Biochemist: The target is a cyanobacterial late competence development ComFB family protein: MSHGLINLTLPTVIQEIEDVLEEYPHHPYHVAFSIHELRQKLIAHVLSHIPNHYTVEGVQESTSNLKNRRRTSVLAERLNTEMIIRAGILHILRENADWLSHNLPKL

The starting design is a 74-residue minibinder: SAEERAAVEEVLRNPDIDLSGGAWIGIPPDSPLARLRRRRAREPMHQTVDALREDGYDTLADIFQERLDEIEAQ

A model of the two together, with the target as the first chain:
Amino acid sequence: MSHGLINLTLPTVIQEIEDVLEEYPHHPYHVAFSIHELRQKLIAHVLSHIPNHYTVEGVQESTSNLKNRRRTSVLAERLNTEMIIRAGILHILRENADWLSHNLPKL
Amino acid sequence: SAEERAAVEEVLRNPDIDLSGGAWIGIPPDSPLARLRRRRAREPMHQTVDALREDGYDTLADIFQERLDEIEAQ
């Protein structure tokens, strides 16, 4: 209860960002989002755009809460989150392009 | 979309796919959903190159374009 109360949505978003990034090439995408400030901006972007479902009901129990919901709802939420993450990747890269022009290593 | 709905229904019909965790577990890499996800990652890569070039970041756009060209040549 206490330790995970606020952050159950956050660990889920972090994992889903990692899952989506696996479909992108390591350079330049993973390299860009290994930069702490850019990763934090992406996480914040995603959190501000996902539905508030997780926080309204308090701490979401991972396994037992998923068993209490239809598989359709779980999958729909994950696909929506992935769409938001992909849009967020574009947004953060575009917003930070000047910095990246000076700081992203070329291979 | 109809393609997305069909891919979702395929996953829902497969009881071996475990949706109970925070990460996707058991989605077959050759499934319609997995193929759709990989294709959907490709479209934003094109959009990223286009946006960077539109905003005047040609050198950065070239870096992103080079990797995209390599992937599409496979």

How does it sit?

Structural biologist: Its first helix and the following loop lie against target Arg71, Leu75 and Arg78. The second helix runs past target Glu23, Arg86 and Arg94, and the third covers target Pro25, Pro28 and Leu100. All structures and binding effects here are computed rather than measured.

Biochemist: Following R40F and P44L, how does the binder compare with the starting design?

Structural biologist: It is predicted to bind far better and becomes the parent sequence. In the second helix, Phe40 rests against target Arg86, which Arg40 only grazes. Leu44 keeps proline's contact with Arg86 and adds target Tyr24, Ile89 and Leu90. Removing a like charge and relieving a helix of proline could both help.

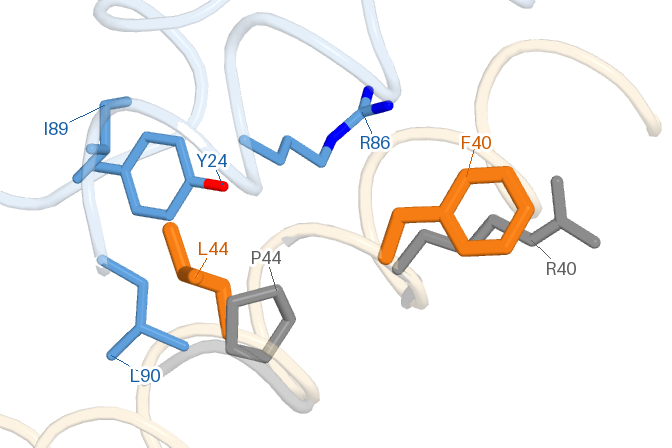
P44L and R40F beside target Tyr24, Arg86, Ile89 and Leu90, with old side chains gray, new ones orange and target residues blue. Each close-up shows one of several predicted models, with close polar atoms joined by dashes; the text follows the consensus of the predictions, so the two can differ.

Biochemist: If the binder carried V8L and T48E, would binding get stronger?

Structural biologist: No, it is predicted to weaken greatly. In the parent sequence, Val8 touches target Leu75, and Thr48 skims target Tyr29, Leu90 and Leu93. Glutamate may suit that greasy patch poorly, but the variant cannot be placed reliably, so its contacts are unknown.

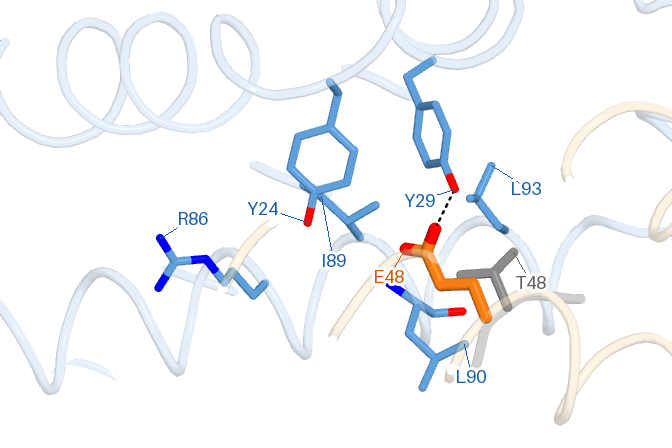
T48E with target Tyr29, Leu90 and Leu93.

Biochemist: Is it a worse binder after L19F, G21P and D55G?

Structural biologist: No, predicted binding is about the same, so the parent sequence stays. In the loop, Phe19 keeps leucine's contacts, while Pro21 trades a backbone hydrogen bond to target Arg78 for contact with target Gln15 and Glu16. Gly55 gives up a salt bridge to target Arg94. Gains and losses may cancel.

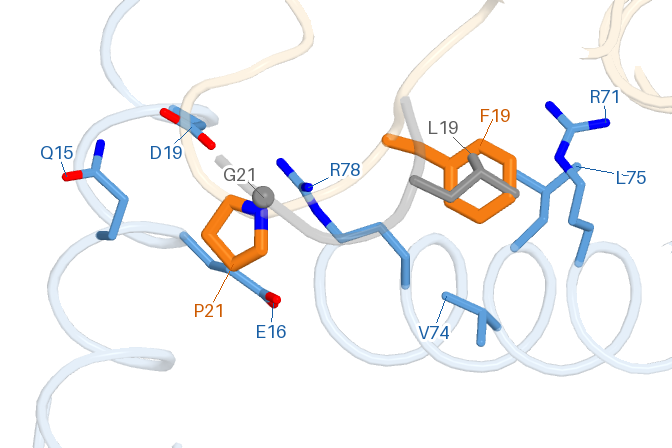
L19F and G21P with target Gln15, Glu16, Arg71 and Arg78.

Biochemist: Would you class R38K with L44K as enhancing, neutral or detrimental?

Structural biologist: Neutral for predicted affinity, and neither is kept. Either side chain at binder position 38 hardly reaches target Glu23. Lys44 loses target Tyr24, Ile89 and Leu90 but touches Arg86 and Ala87, suggesting that leucine's extra packing is dispensable.

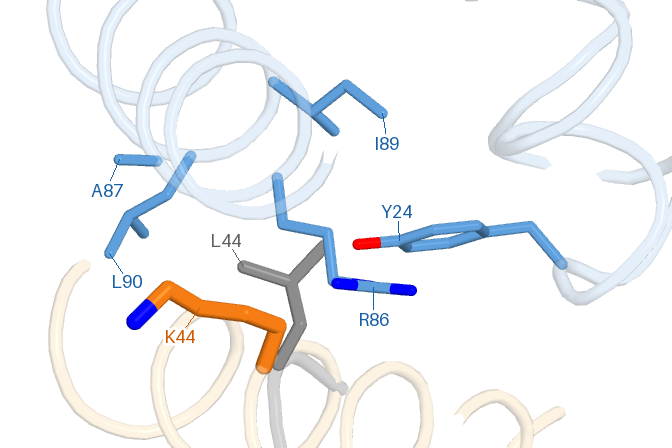
L44K with target Tyr24, Arg86, Ala87 and Leu90.

Biochemist: What consequence do S20T, L44A and H46R have?

Structural biologist: Predicted binding becomes stronger, making this the new parent sequence. Thr20 now brushes target Arg78, Ala44 retains only target Arg86, and Arg46, like histidine, makes no lasting contact. Elsewhere, binder Arg42 gains a hydrogen bond to the backbone of target Glu23, and binder Asp55 settles against target Arg94. Alanine may favor the helix, but the contacts single out no edit.

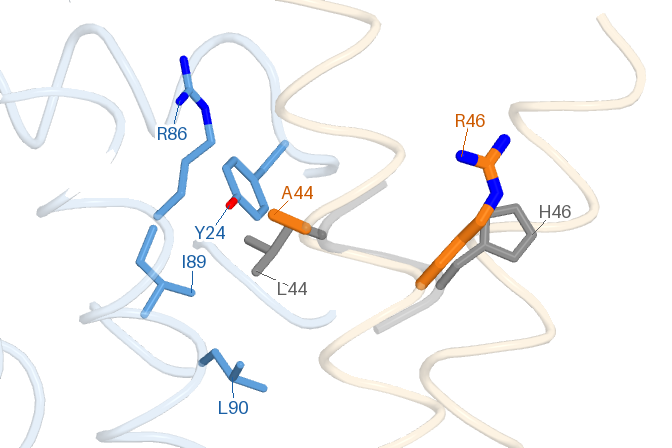
L44A and H46R with target Tyr24, Arg86, Ile89 and Leu90.

Biochemist: Following W24A and I25E, how does it compare with that parent sequence?

Structural biologist: It is predicted to bind worse, so both are dropped. The loop's Trp24 lies against target Asp19, Leu75, Arg78, Leu79 and Glu82, hydrogen-bonding to the last. Alanine reaches only Asp19, and nearby backbone bonds to Arg78 disappear. Binder position 25 has no stable contact either way, so the missing ring is the likelier cause.

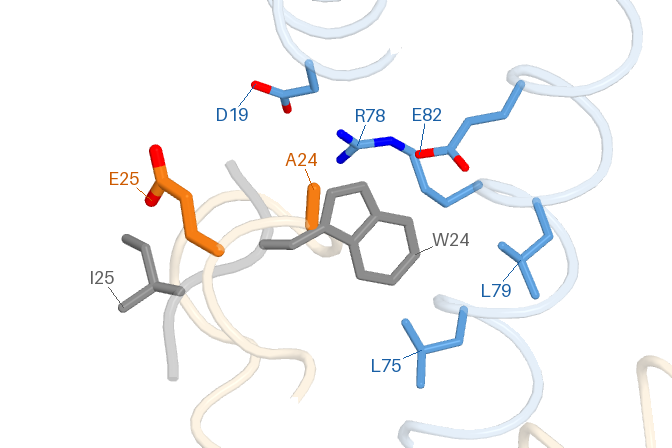
W24A and I25E with target Asp19, Leu75, Arg78, Leu79 and Glu82.

Biochemist: Would E54D and D55T strengthen binding?

Structural biologist: No, it is expected to stay about the same, and the parent sequence stands. Both second-helix positions lose their salt bridges to target Arg94. Those may be worth little, as is common where water competes for the charges.

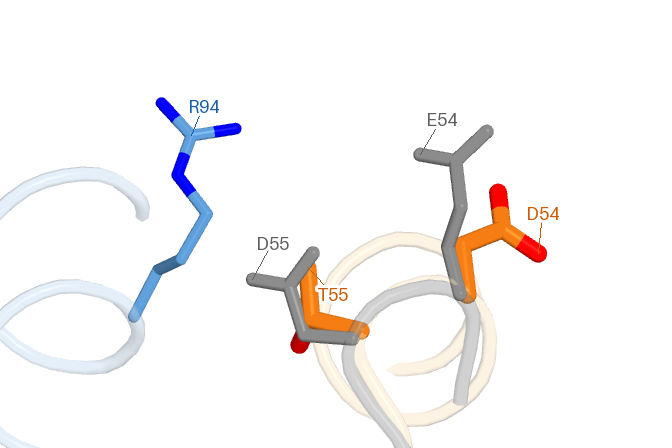
D55T and E54D with target Arg94.

Biochemist: Is the binder worse after W24E, Y57N and L60W?

Structural biologist: Yes, far worse in the prediction, and it is set aside. Glu24 forms a salt bridge with target Arg78, but replaces tryptophan's broad packing with a negative charge near target Asp19 and Glu82. Asn57 largely loses tyrosine's hold on target Ala97 and Asp98, while Trp60 keeps target Leu100 and swaps Ala97 for Ser101. Repulsion and lost packing probably share the blame.

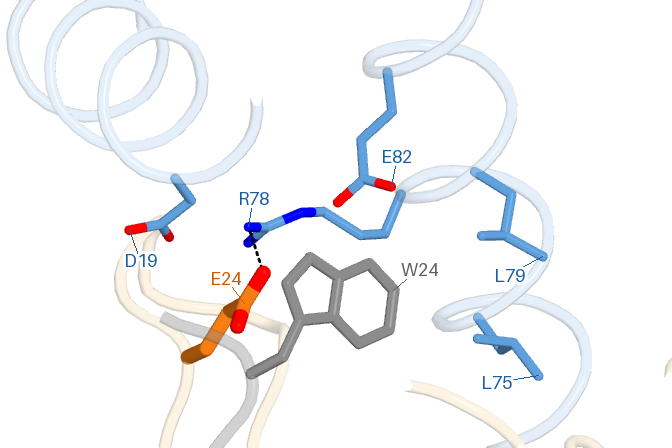
W24E with target Asp19, Arg78 and Glu82.

Biochemist: How would you classify R37Y, R42Y and D55Q?

Structural biologist: Strongly detrimental to predicted affinity, so none carries forward. Binder Arg37 pairs with target Glu23 and Glu82 and bonds to the backbone of target Asp19. Tyrosine touches target Leu79 and hydrogen-bonds to Glu82, but offers no countercharge, a plausible cost. Tyr42 also loses arginine's bond to the Glu23 backbone, while Gln55 replaces the salt bridge to target Arg94 with a bond to its backbone.

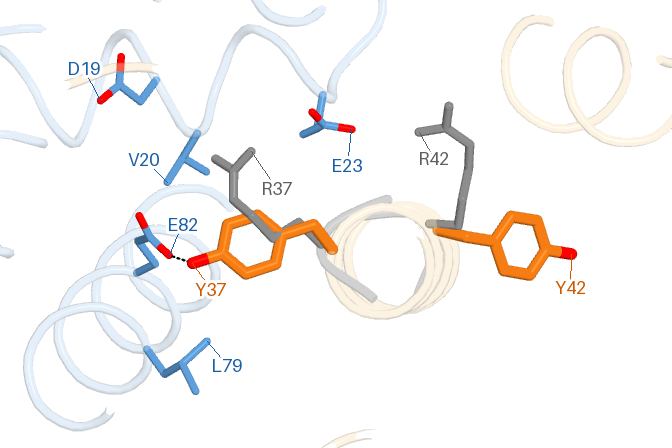
R37Y and R42Y with target Asp19, Glu23, Leu79 and Glu82.

Biochemist: What do A41I, A44M and L52P do to binding?

Structural biologist: Modelled binding becomes much weaker, and the edits are discarded. Ile41 adds target Tyr24, and Met44 adds target Tyr24 and Leu90, yet binder Arg37 and Arg42 lose their bonds to the target backbone. Leu52 only skims the target, but proline there may distort the second helix. The bulkier pair could also shift its seating.

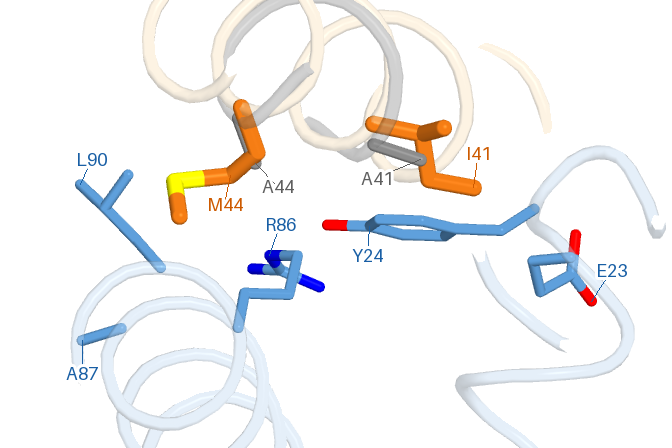
A44M and A41I with target Glu23, Tyr24, Arg86 and Leu90.

Biochemist: With W24A and M45I, how does the binder compare with the parent sequence?

Structural biologist: It is predicted to bind far worse and is not kept. Ile45 preserves methionine's contacts with target Tyr24, Pro25 and Tyr29. Binder Ala24 scarcely meets target Asp19, and the loop again loses backbone bonds to target Arg78. That points to tryptophan as an anchor, though the contacts do not clearly explain why this round falls further than the earlier one with W24A.

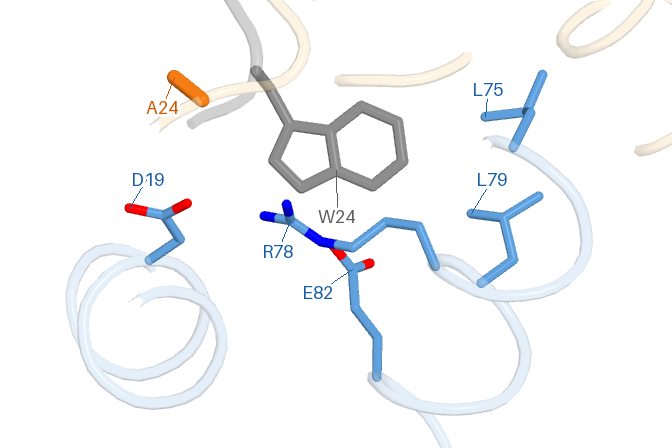
W24A with target Asp19, Leu75, Arg78, Leu79 and Glu82.

Biochemist: If it carried N14D, T48V and D55G, would it bind more strongly?

Structural biologist: No, computed binding stays about level, leaving the parent sequence in place. Asp14 keeps the loop's backbone bond to target Arg71. Val48, shaped like threonine but nonpolar, touches target Leu93 as well as Leu90. Both salt bridges to target Arg94 vanish, again without evident net cost.

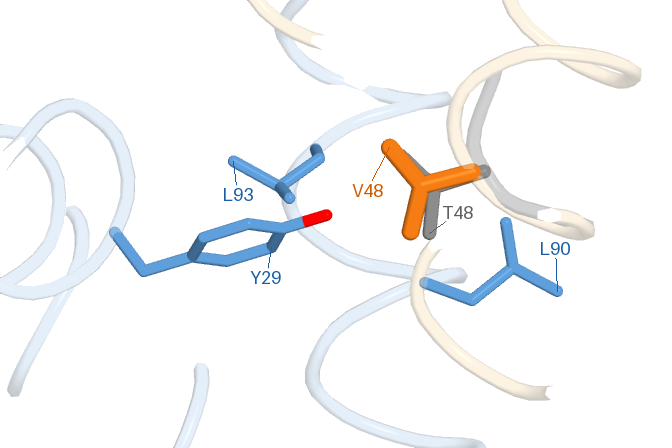
T48V with target Tyr29, Leu90 and Leu93.

Biochemist: Is it worse after L19I and F64I?

Structural biologist: No, it is predicted to bind about the same, and neither edit is adopted. Ile19 matches leucine against target Arg71, Val74 and Leu75. In the third helix, Ile64 keeps target Pro28 and Tyr29 but loses Leu93. Both sites seem to accept another hydrophobic side chain.

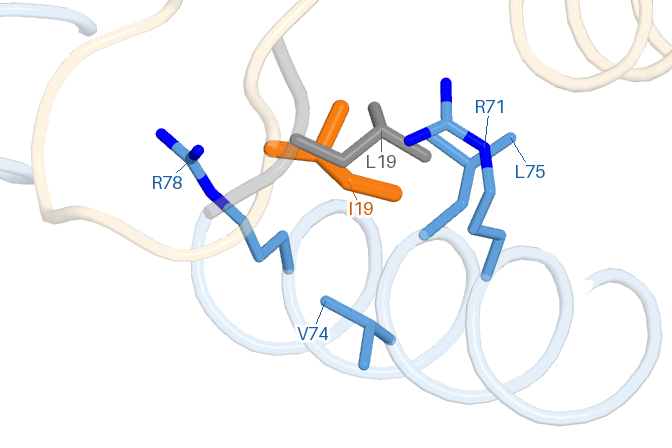
L19I with target Arg71, Val74, Leu75 and Arg78.

Biochemist: Are V11I, L33F and R37F together enhancing, neutral or detrimental?

Structural biologist: Strongly detrimental in the prediction, so the parent sequence remains. Ile11 keeps valine's contacts, and Phe33 meets target Leu79 more fully than leucine does. Phe37 lies against target Val20, Glu23 and Glu82 without arginine's salt bridges. A nonpolar ring between two acids is the likeliest problem.

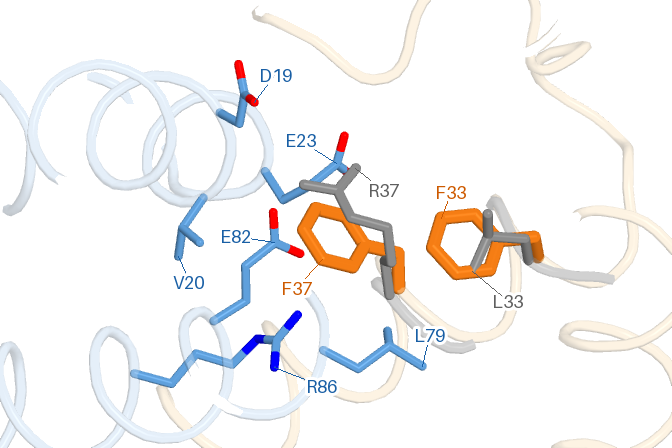
R37F and L33F with target Val20, Glu23, Leu79 and Glu82.

Biochemist: What follows from F40H, L52A and R67Y?

Structural biologist: Predicted binding is essentially unchanged, and none is retained. His40 rests on target Arg86 as phenylalanine does, and Ala52 sheds only marginal contacts. Tyr67 still covers target Pro25, His27 and Pro28, though without arginine's bond to the His27 backbone. Preserved packing may be enough here.

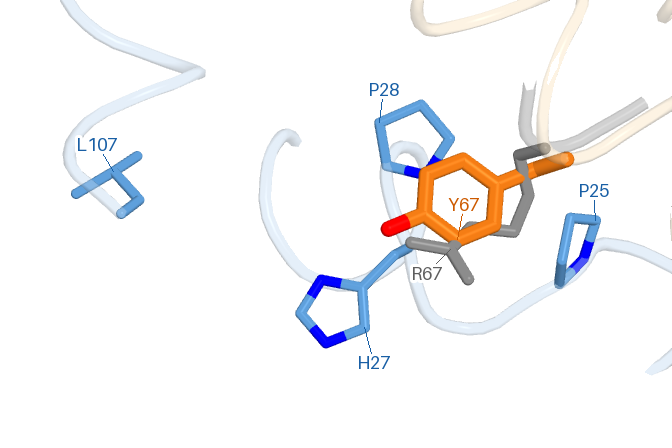
R67Y with target Pro25, His27 and Pro28.

Biochemist: Following D18A, L19I and R67L, how does the binder compare?

Structural biologist: It is predicted to bind worse than the parent sequence, which stays. Leu67 keeps target Pro25 but loses His27 and Pro28. Ala18 gives up a faint contact with target Arg78, while Ile19 now touches only Arg78, without the backbone bond. Since L19I is tolerated alongside F64I, suspicion falls on the other edits or the combination.

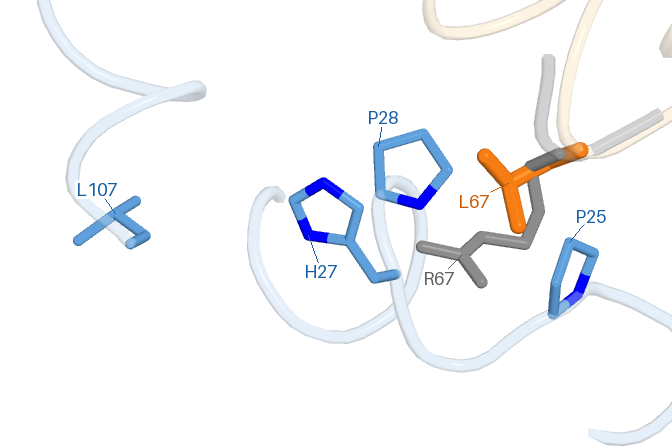
R67L with target Pro25, His27 and Pro28.

Biochemist: Which design comes out best overall?

Structural biologist: The one from the fifth round, carrying S20T, R40F, P44A and H46R relative to the start. It is predicted to bind far better than the starting design, with a confidently modelled interface.

Its sequence is: SAEERAAVEEVLRNPDIDLTGGAWIGIPPDSPLARLRRRFAREAMRQTVDALREDGYDTLADIFQERLDEIEAQ

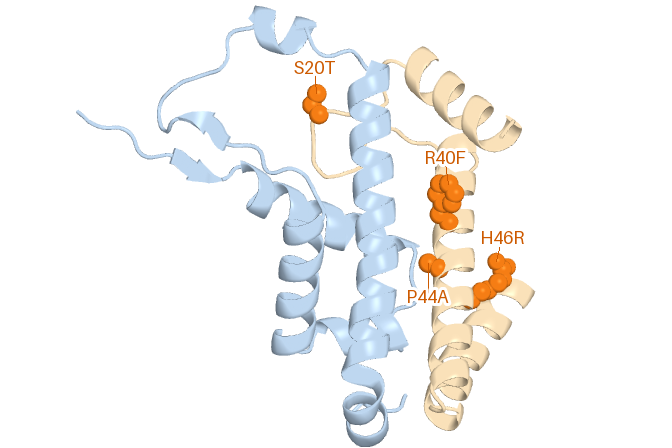
The whole final complex, with the target pale blue, the binder pale orange and side chains that differ from the start as orange spheres.

Biochemist: So what does this target want from a binder?

Structural biologist: Because the edits come in groups, individual preferences are inferences. The predictions most clearly favor binder Trp24, spread across target Leu75, Arg78, Leu79 and Glu82 while the neighboring loop backbone bonds to Arg78. They also favor binder Arg37, supplying positive charge between target Glu23 and Glu82.

Facing target Arg86, they favor an uncharged ring at binder position 40 and a helix-friendly residue at 44, where alanine suffices. Binder positions 19 and 64 suit hydrophobic side chains, 48 accepts threonine or valine, and 67 suits arginine or tyrosine reaching across target Pro25 to Pro28. Salt bridges to target Arg94 appear optional.

The predictions argue against shrinking or acidifying binder Trp24 and against replacing Arg37 with an aromatic residue. More tentatively, they disfavor glutamate at binder position 48, leucine at 67 and proline within the second helix.